Side-chain swaps in a minibinder against a bacterial DUF1844 domain-containing protein

The binder covered a largely helical surface of a bacterial DUF1844 domain-containing protein, a mix of hydrophobic and polar side chains bordered by loops. All structures and binding outcomes described here were computed predictions, not measurements.

Target sequence: MQTSTVLDLLGEFIAQIKGYAAKLPPVVHLAVVPTGIKPKPESVDLFEQALSRFREQSGRTPFKGLQEYVIESLEAFEAGNVLGAVQPLLAVLDHLDRMKRDKEIKVTPAEEQRLGEYRTALIKILPGSQPELEGAGRGM

Starting binder sequence, 76 residues: DIIFIFKKILEYLEPRVKDEEEIKLYQVMKQIYENMVKLEKYGLSKETFKILFSVQENQFIKYLIYLLNYLKKRNQ

In silico complex, binder last:
């Protein structure tokens, strides 16, 4: 399993979360409660299929330890928990950076660019991740 | 300690939420709290941790305000 294959699979997970998050109503502080809303079964199935391929290919590689984060991301996604789905994937990206620094994996310049793009994409999914100054003591 | 404060807020609210909408708001807040507790186990960089913690703190407060407004209306 190469770093590019891990990134292809991460791209699939991010696509499902992003597609689901985009269908949520715009954030309105007083009017929207995102309870009971869940992703379509088809979207969960695509995420599960990508996870199954990740588990099959990563077992004898340095990437094996990342499986538990992706499993946690799927469980949260299936429940409609966008934050819970994004958190472990950001942890995967942080661990890939550590594995690169420790020379456990090789990362090309193109792959490093993809890592940065995926981090940006995941952060953009988070509600209120961009500075939105709504009052004193909230915007830091 | 913000996680401790949020835990106490949830303990205060739990016996006071009554109708379906209040319970839904409480459950969202509880989920946010549980996600915040998990952050330490991920081994995150300081930058990633600060971003995720700040987002969840802000969301918890947002839903707290929603829930308090519902409770205020019911007491009128």
């Amino acid at each position: 399993m190469q770093t590019s294959t891990v990134l292809d699979l991460l791209g699939e997970f991010i696509a499902q979360i992003k597609g689901y998050a985009a269908k949520l109503p715009p954030v309105v502080h007083l009017a929207v409660v995102p309870t009971g809303i869940k992703p379509k079964p088809e979207s969960v199935d695509l995420f599960e299929q990508a996870l199954s391929r990740f588990r099959e290919q990563s077992g004898r590689t340095p990437f094996k330890g990342l499986q538990e984060y992706v499993i946690e991301s799927l469980e949260a996604f299936e429940a409609g928990n966008v934050l819970g789905a994004v958190q472990p994937l950001l942890a995967v990206l942080d661990h890939l950076d550590r594995m690169k620094r420790d020379k456990e994996i090789k990362v090309t310049p193109a792959e490093e660019q993809r890592l940065g793009e995926y981090r940006t994409a995941l952060i953009k999914i988070l509600p209120g991740s961009q500075p939105e100054l709504e009052g004193a003591g909230r915007g830091m | 300690d913000i996680i401790f404060i949020f835990k106490k807020i949830l303990e205060y609210l739990e016996p006071r939420v009554k109708d379906e909408e209040e319970i839904k708001l409480y459950q969202v807040m509880k989920q946010i709290y549980e996600n915040m507790v998990k952050l330490e186990k991920y081994g995150l960089s300081k930058e990633t941790f600060k971003i995720l913690f700040s987002v969840q703190e802000n969301q918890f407060i947002k839903y707290l305000i929603y829930l308090l407004n519902y409770l205020k209306k019911r007491n009128q």

The binder met the target through its second and third helices and the loop between them. At the start, its Tyr42, at the end of the second helix, lay among the target's Tyr69, Glu72, Gln87, Pro88 and Ala91. Its loop reached the target's Ala91 and Asp94, and its third helix ran across the target's Leu90, Leu126 and Pro127. A script chose the swaps, always in the binder, and applied each set to the running best, initially the starting design.

In the first trial, Tyr42Ala/Gln59Val was worth a look because it greatly impaired predicted binding. Tyr42 had filled its site and hydrogen-bonded to the target's Glu72 and His95, whereas alanine held no lasting contact. Val59, in the third helix, only grazed the target's Pro127. The binder shifted and lost its links to the target's Asn81 and Glu72. Removing the ring probably mattered most, though it was not tested alone.

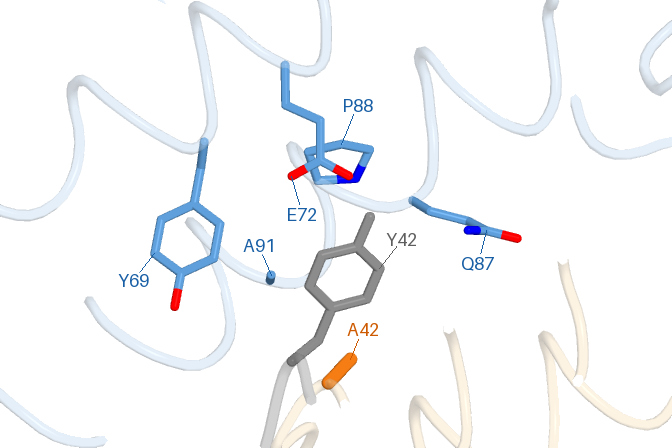
Tyr42Ala, with the old side chain in gray, the new one in orange and the target's Tyr69, Glu72, Gln87, Pro88 and Ala91 in blue. These views use one predicted model apiece and draw its polar contacts as dashes; some don't hold up in repeat predictions, and the text doesn't count them.

The Leu44Ile/Leu52Phe variant's predicted affinity fell sharply, and it could not be placed reliably on the target. In the binder's loop, Leu44 had rested on the target's Ala91, while Leu52 in the third helix had nestled against the target's Gln87, Leu90 and Leu126. Both replacements were still hydrophobic, so shape was the likelier problem.

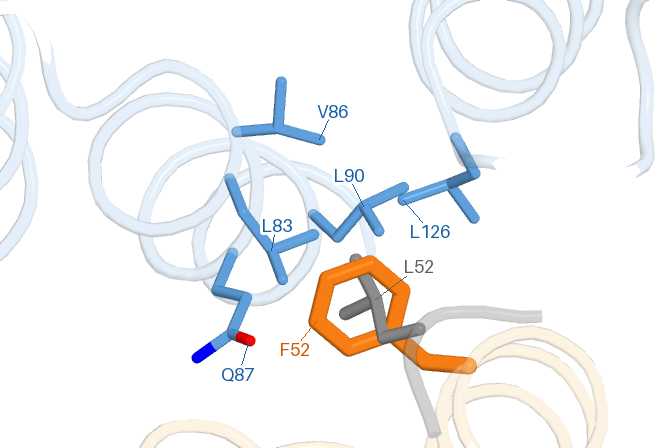
Leu52Phe near the target's Leu83, Gln87, Leu90 and Leu126.

Relative to the running best, Lys24Phe/Tyr42Arg/Tyr63Phe made the modelled interaction much weaker. Arg42 formed a salt bridge with the target's Glu72 but lost the ring's packing, and the shifted binder let go of the target's Asn81. Binder positions 24 and 63 had only marginal contacts to begin with. A complementary charge apparently could not replace a broad aromatic surface.

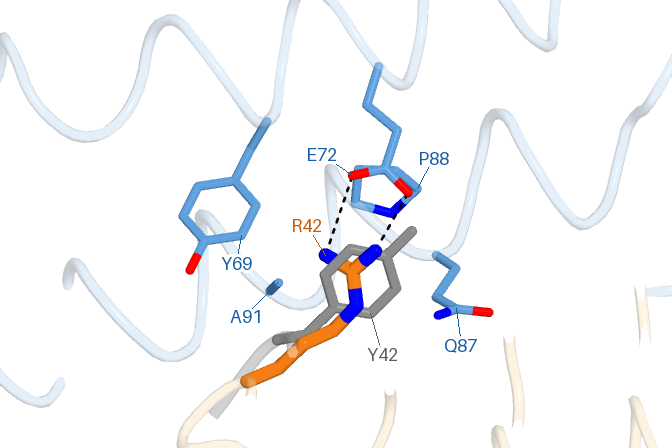
Tyr42Arg among the target's Tyr69, Glu72, Gln87, Pro88 and Ala91.

Leu52Phe/Asn69Gly was a large predicted loss for binding, with no dependable model of the complex. The binder's Asn69 had made no steady contact, although glycine there could have loosened the third helix. With a second setback involving Phe52, it seemed likely that the ring was too bulky for the space beside the target's Leu90 and Leu126.

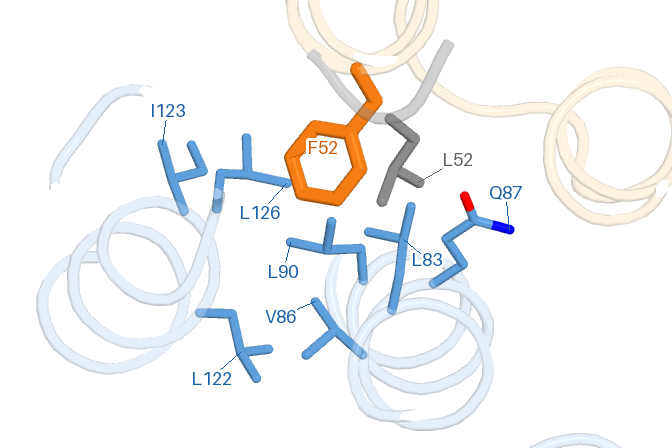
Leu52Phe with the target's Gln87, Leu90, Ile123 and Leu126.

The Leu39Met/Ile51Leu pair enhanced predicted affinity and became the running best. In the third helix, Ile51 had only brushed the target's Ile123 and Leu126, while leucine, which branches farther from the backbone, settled against both. Met39, in the second helix, kept less contact with the target's Gln87 than Leu39 had. The binder shifted, and its Lys38 lost a salt bridge to the target's Glu72. Better hydrophobic packing plausibly outweighed those losses.

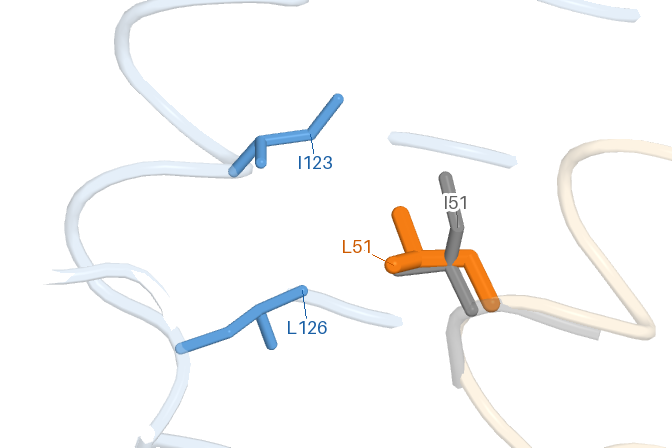
Ile51Leu beside the target's Ile123 and Leu126.

After Tyr42Trp/Glu47Gln, the modelled interface was plausibly far less stable. Tryptophan lay against the target's Tyr69, Glu72 and Pro88, but gave up Gln87, Ala91 and the tyrosine's hydrogen bonds as the binder moved. Gln47, early in the third helix, lost a faint contact with the target's Arg119. The larger ring seemed a poor fit.

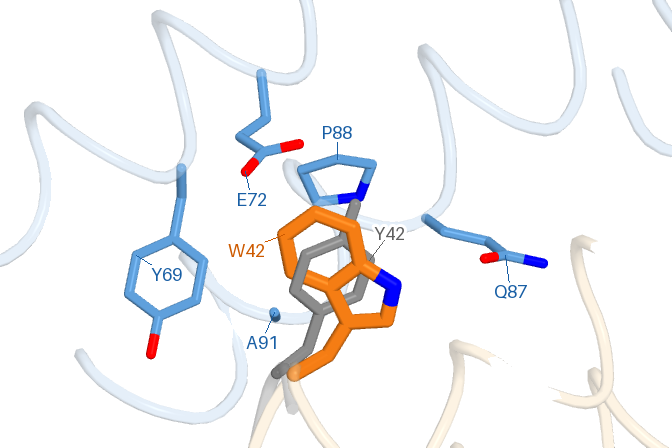
Tyr42Trp among the target's Tyr69, Glu72, Gln87, Pro88 and Ala91.

Asn35Tyr/Tyr42Phe merited a look because it severely impaired predicted binding. Phe42 kept the backbone hydrogen bonds and much of the packing, but lost contact with the target's Pro88 and, lacking a hydroxyl, the hydrogen bond to Glu72. Tyr35, in the second helix, retained bonds to the target's Asn81 and Gln87 and added packing near Gly84. The binder shifted, even regaining its Lys38 salt bridge. The missing hydroxyl may have mattered, but the contacts hardly explained so large a drop.

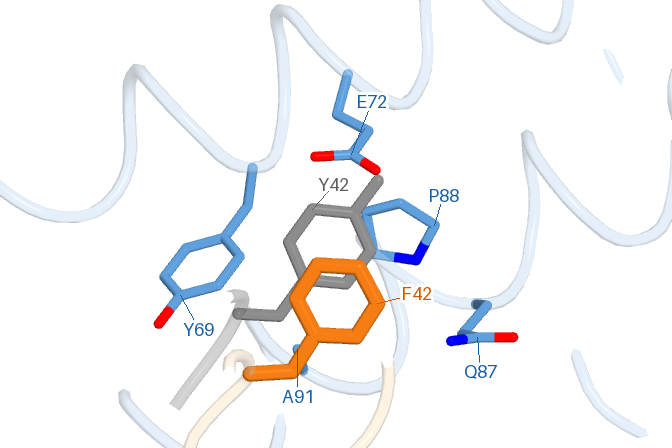
Tyr42Phe among the target's Tyr69, Glu72, Gln87, Pro88 and Ala91.

The Val28Glu/Leu44Gln/Tyr63Gln variant's computed affinity decreased steeply, and its position on the target was uncertain. Of the replaced binder residues, only Leu44 had made firm contact, with the target's Ala91. A polar amide probably suited that nonpolar spot badly, though the other swaps could have contributed.

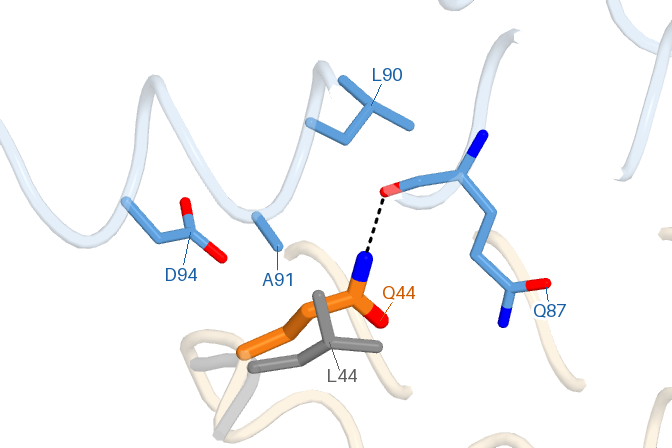
Leu44Gln near the target's Gln87, Leu90, Ala91 and Asp94.

Compared with the running best, Lys24Gln/Leu52Lys/Tyr63Trp left the predicted interaction far weaker, with no trustworthy binding arrangement. The binder's Lys24 had leaned on the target's Thr35, and its Tyr63 had skimmed the target's Val27. Lys52 was the chief suspect, since it would bring a charge up against the target's Leu90 and Leu126.

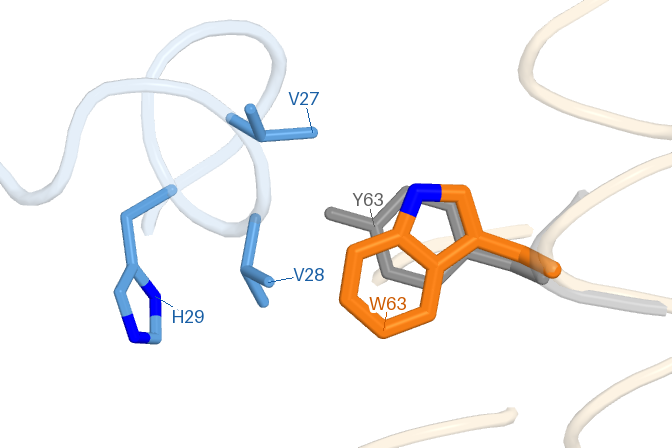
Tyr63Trp, laid onto the earlier design's pose, near the target's Val27, Val28 and His29.

Asn35Glu/Tyr42His/Lys62Gln was a heavy loss for modelled binding. Yet His42 preserved the packing and the bond to the target's Glu72, dropping only a backbone hydrogen bond to Tyr69. Glu35 still bonded to the target's Asn81 and Gln87, and Gln62 lost just a fleeting touch on the target's Val27. These small changes did not account for the result.

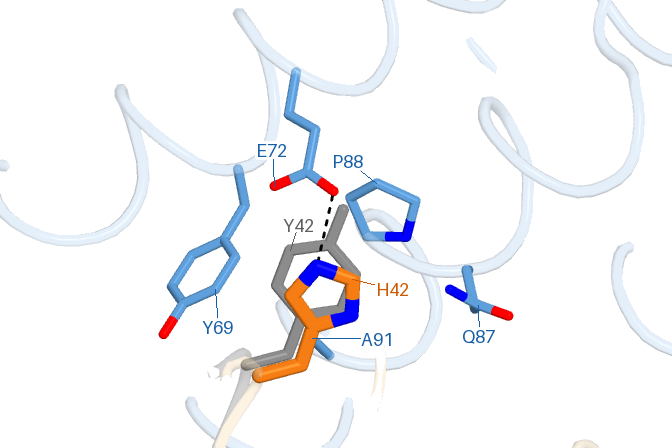
Tyr42His among the target's Tyr69, Glu72, Gln87, Pro88 and Ala91.

The Leu44Phe/Tyr63Leu substitutions reduced predicted affinity. Phe44 reached beyond the target's Ala91 to Gln87 and Leu90, while Leu63 remained peripheral. However, the binder's Thr48 lost contact with the target's Leu90, and its Val55 with the target's Pro127. The ring may have won its contacts at the third helix's expense.

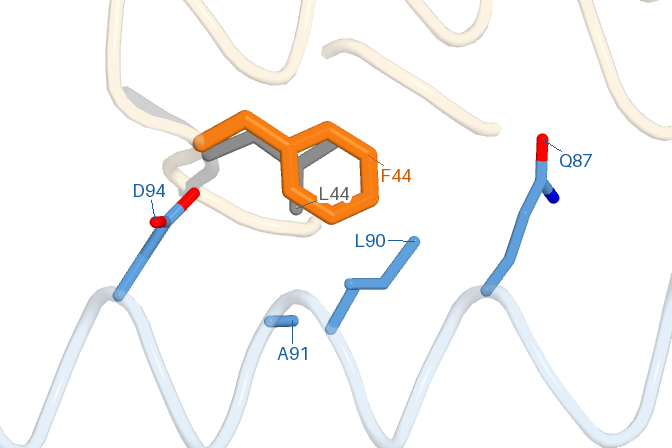
Leu44Phe beside the target's Gln87, Leu90, Ala91 and Asp94.

With Gln31Arg/Asn35Lys/Lys41Leu, all in the second helix, the computed interface was plausibly much less stable, and no convincing complex emerged. Gln31 had rested on the target's Asn81 and Asn35 had hydrogen-bonded to it, while Lys41 had no regular partner. Long, positively charged side chains a helical turn apart may have crowded that neutral patch.

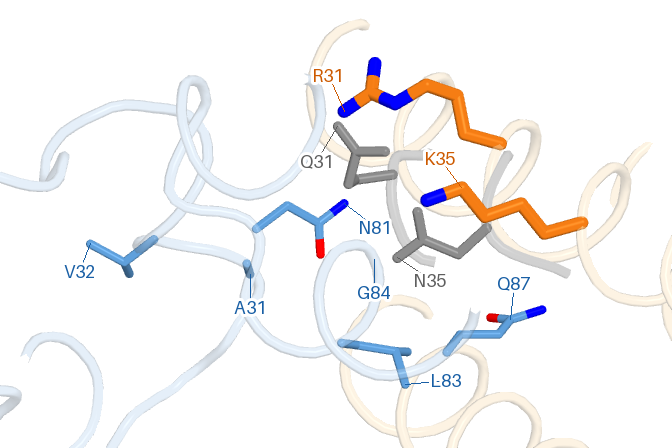
Asn35Lys and Gln31Arg near the target's Asn81, Leu83, Gly84 and Gln87.

Lys38Asn/Gly43Arg/Leu51Ile deserved a look because it impaired predicted binding. Back as isoleucine, binder position 51 kept the target's Ile123 but lost Leu126, and the binder moved. Asn38 lost a weak contact with the target's Glu72, and Arg43 in the loop, like the glycine before it, scarcely met the target's His95. This supported a preference for Leu51 without isolating it.

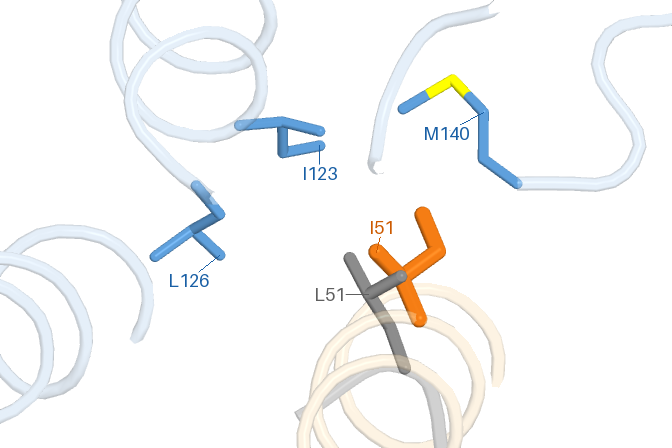
Leu51Ile near the target's Ile123 and Leu126.

The Gln31Thr/Ile32Leu/Ser45Thr variant's predicted affinity increased, making it the new running best. In the loop, Thr45 kept serine's hydrogen bonds to the target's Asp94 and added packing against it, presumably through the extra methyl group. Thr31 stayed against the target's Asn81, and Leu32 came lightly into touch with the target's Leu83. No single swap could be given the credit.

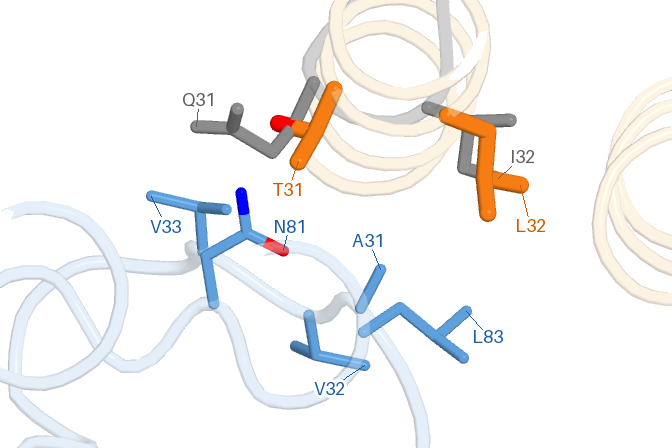
Gln31Thr and Ile32Leu near the target's Val32, Asn81 and Leu83.

Relative to the running best, Thr31Tyr/Asn35Thr/Lys62Ile made the computed interaction far weaker. Tyr31 left the target's Asn81 and only grazed its Val32. Thr35 lost the hydrogen bonds to the target's Asn81 and Gln87, and position 62 stayed out of contact. The binder shifted, and its Thr48 no longer packed against the target's Asp94. Releasing the hold around Asn81 was the likely cause.

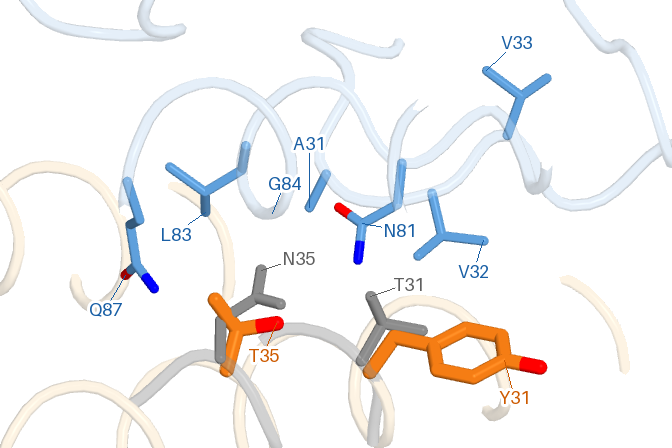
Thr31Tyr and Asn35Thr near the target's Val32, Asn81, Gly84 and Gln87.

Thr45Glu/Thr48Met/Tyr63Pro was a major predicted loss for binding, leaving the binder's placement unresolved. Both threonines had hydrogen-bonded to the target's Asp94, and Thr48 also to its Arg119. Glutamate would be expected to repel the aspartate, methionine had no hydroxyl to offer, and proline could have kinked the third helix. Any of these might have sufficed.

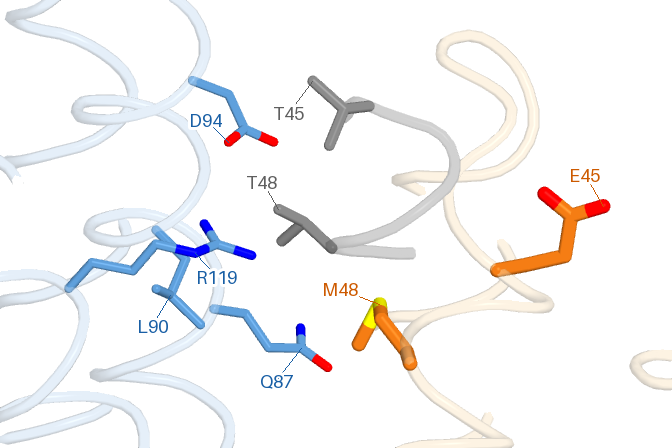
Thr48Met and Thr45Glu, laid onto the earlier design's pose, near the target's Leu90, Asp94 and Arg119.

The Leu25Tyr/Tyr63Asn substitutions were roughly neutral for predicted affinity, and the running best was kept. Leu25, in the second helix, had made no steady contact, and Tyr63 had only skimmed the target's Val27. Both new side chains just brushed the target's His29, suggesting that these edge positions contributed little.

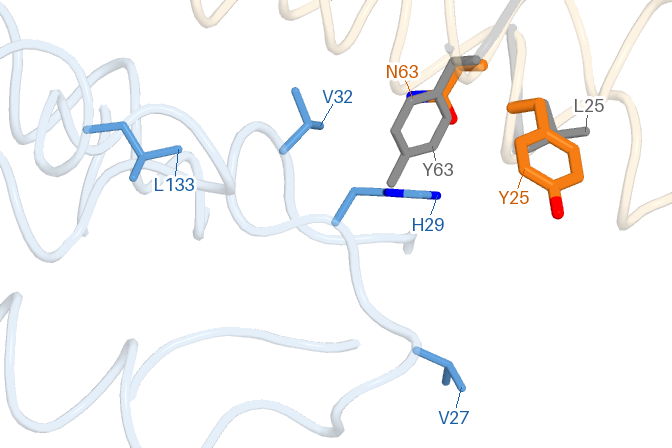
Tyr63Asn and Leu25Tyr near the target's Val27, His29 and Val32.

The best design overall carried Leu39Met/Ile51Leu and Gln31Thr/Ile32Leu/Ser45Thr. It was predicted to bind far better than the starting design, with a confidently modelled interface.

Final binder sequence: DIIFIFKKILEYLEPRVKDEEEIKLYQVMKTLYENMVKMEKYGLTKETFKLLFSVQENQFIKYLIYLLNYLKKRNQ

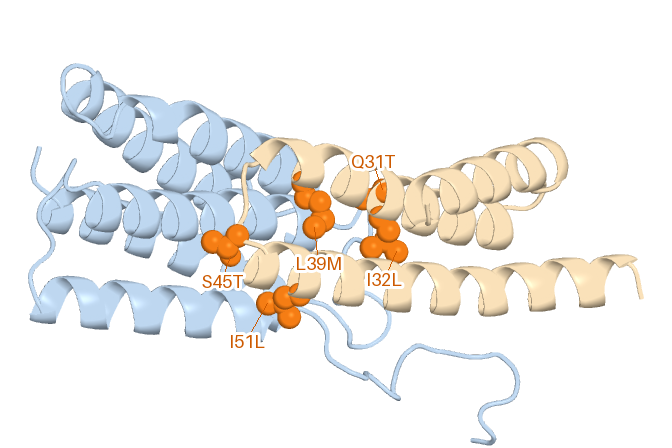
The whole final complex, with the target in pale blue, the binder in pale orange and side chains that differ from the start as orange spheres.

The predictions favored tyrosine at binder position 42, with its ring among the target's Tyr69, Gln87, Pro88 and Ala91 and a hydrogen bond to Glu72. They favored leucine at binder positions 44, 51 and 52, covering the target's Ala91, Leu90, Ile123 and Leu126. Small hydroxyl-bearing side chains, the binder's Thr45 and Thr48, suited the target's Asp94, while compact, neutral Thr31 and Asn35 suited its Asn81. The binder's Val55, Gln56 and Gln59 extended the interface over the target's Leu83, Gln87 and Pro127, and its Val28 met the target's Val32.

Since swaps always came in groups, these preferences remained inferences. The predictions argued against replacing the binder's Tyr42, even with another aromatic, and against rings or polar groups at its positions 44 and 52. They also disfavored an acid facing the target's Asp94 and bulky or charged side chains beside its Asn81. What they favored were modest changes in shape that tightened packing while preserving the hydrogen bonds.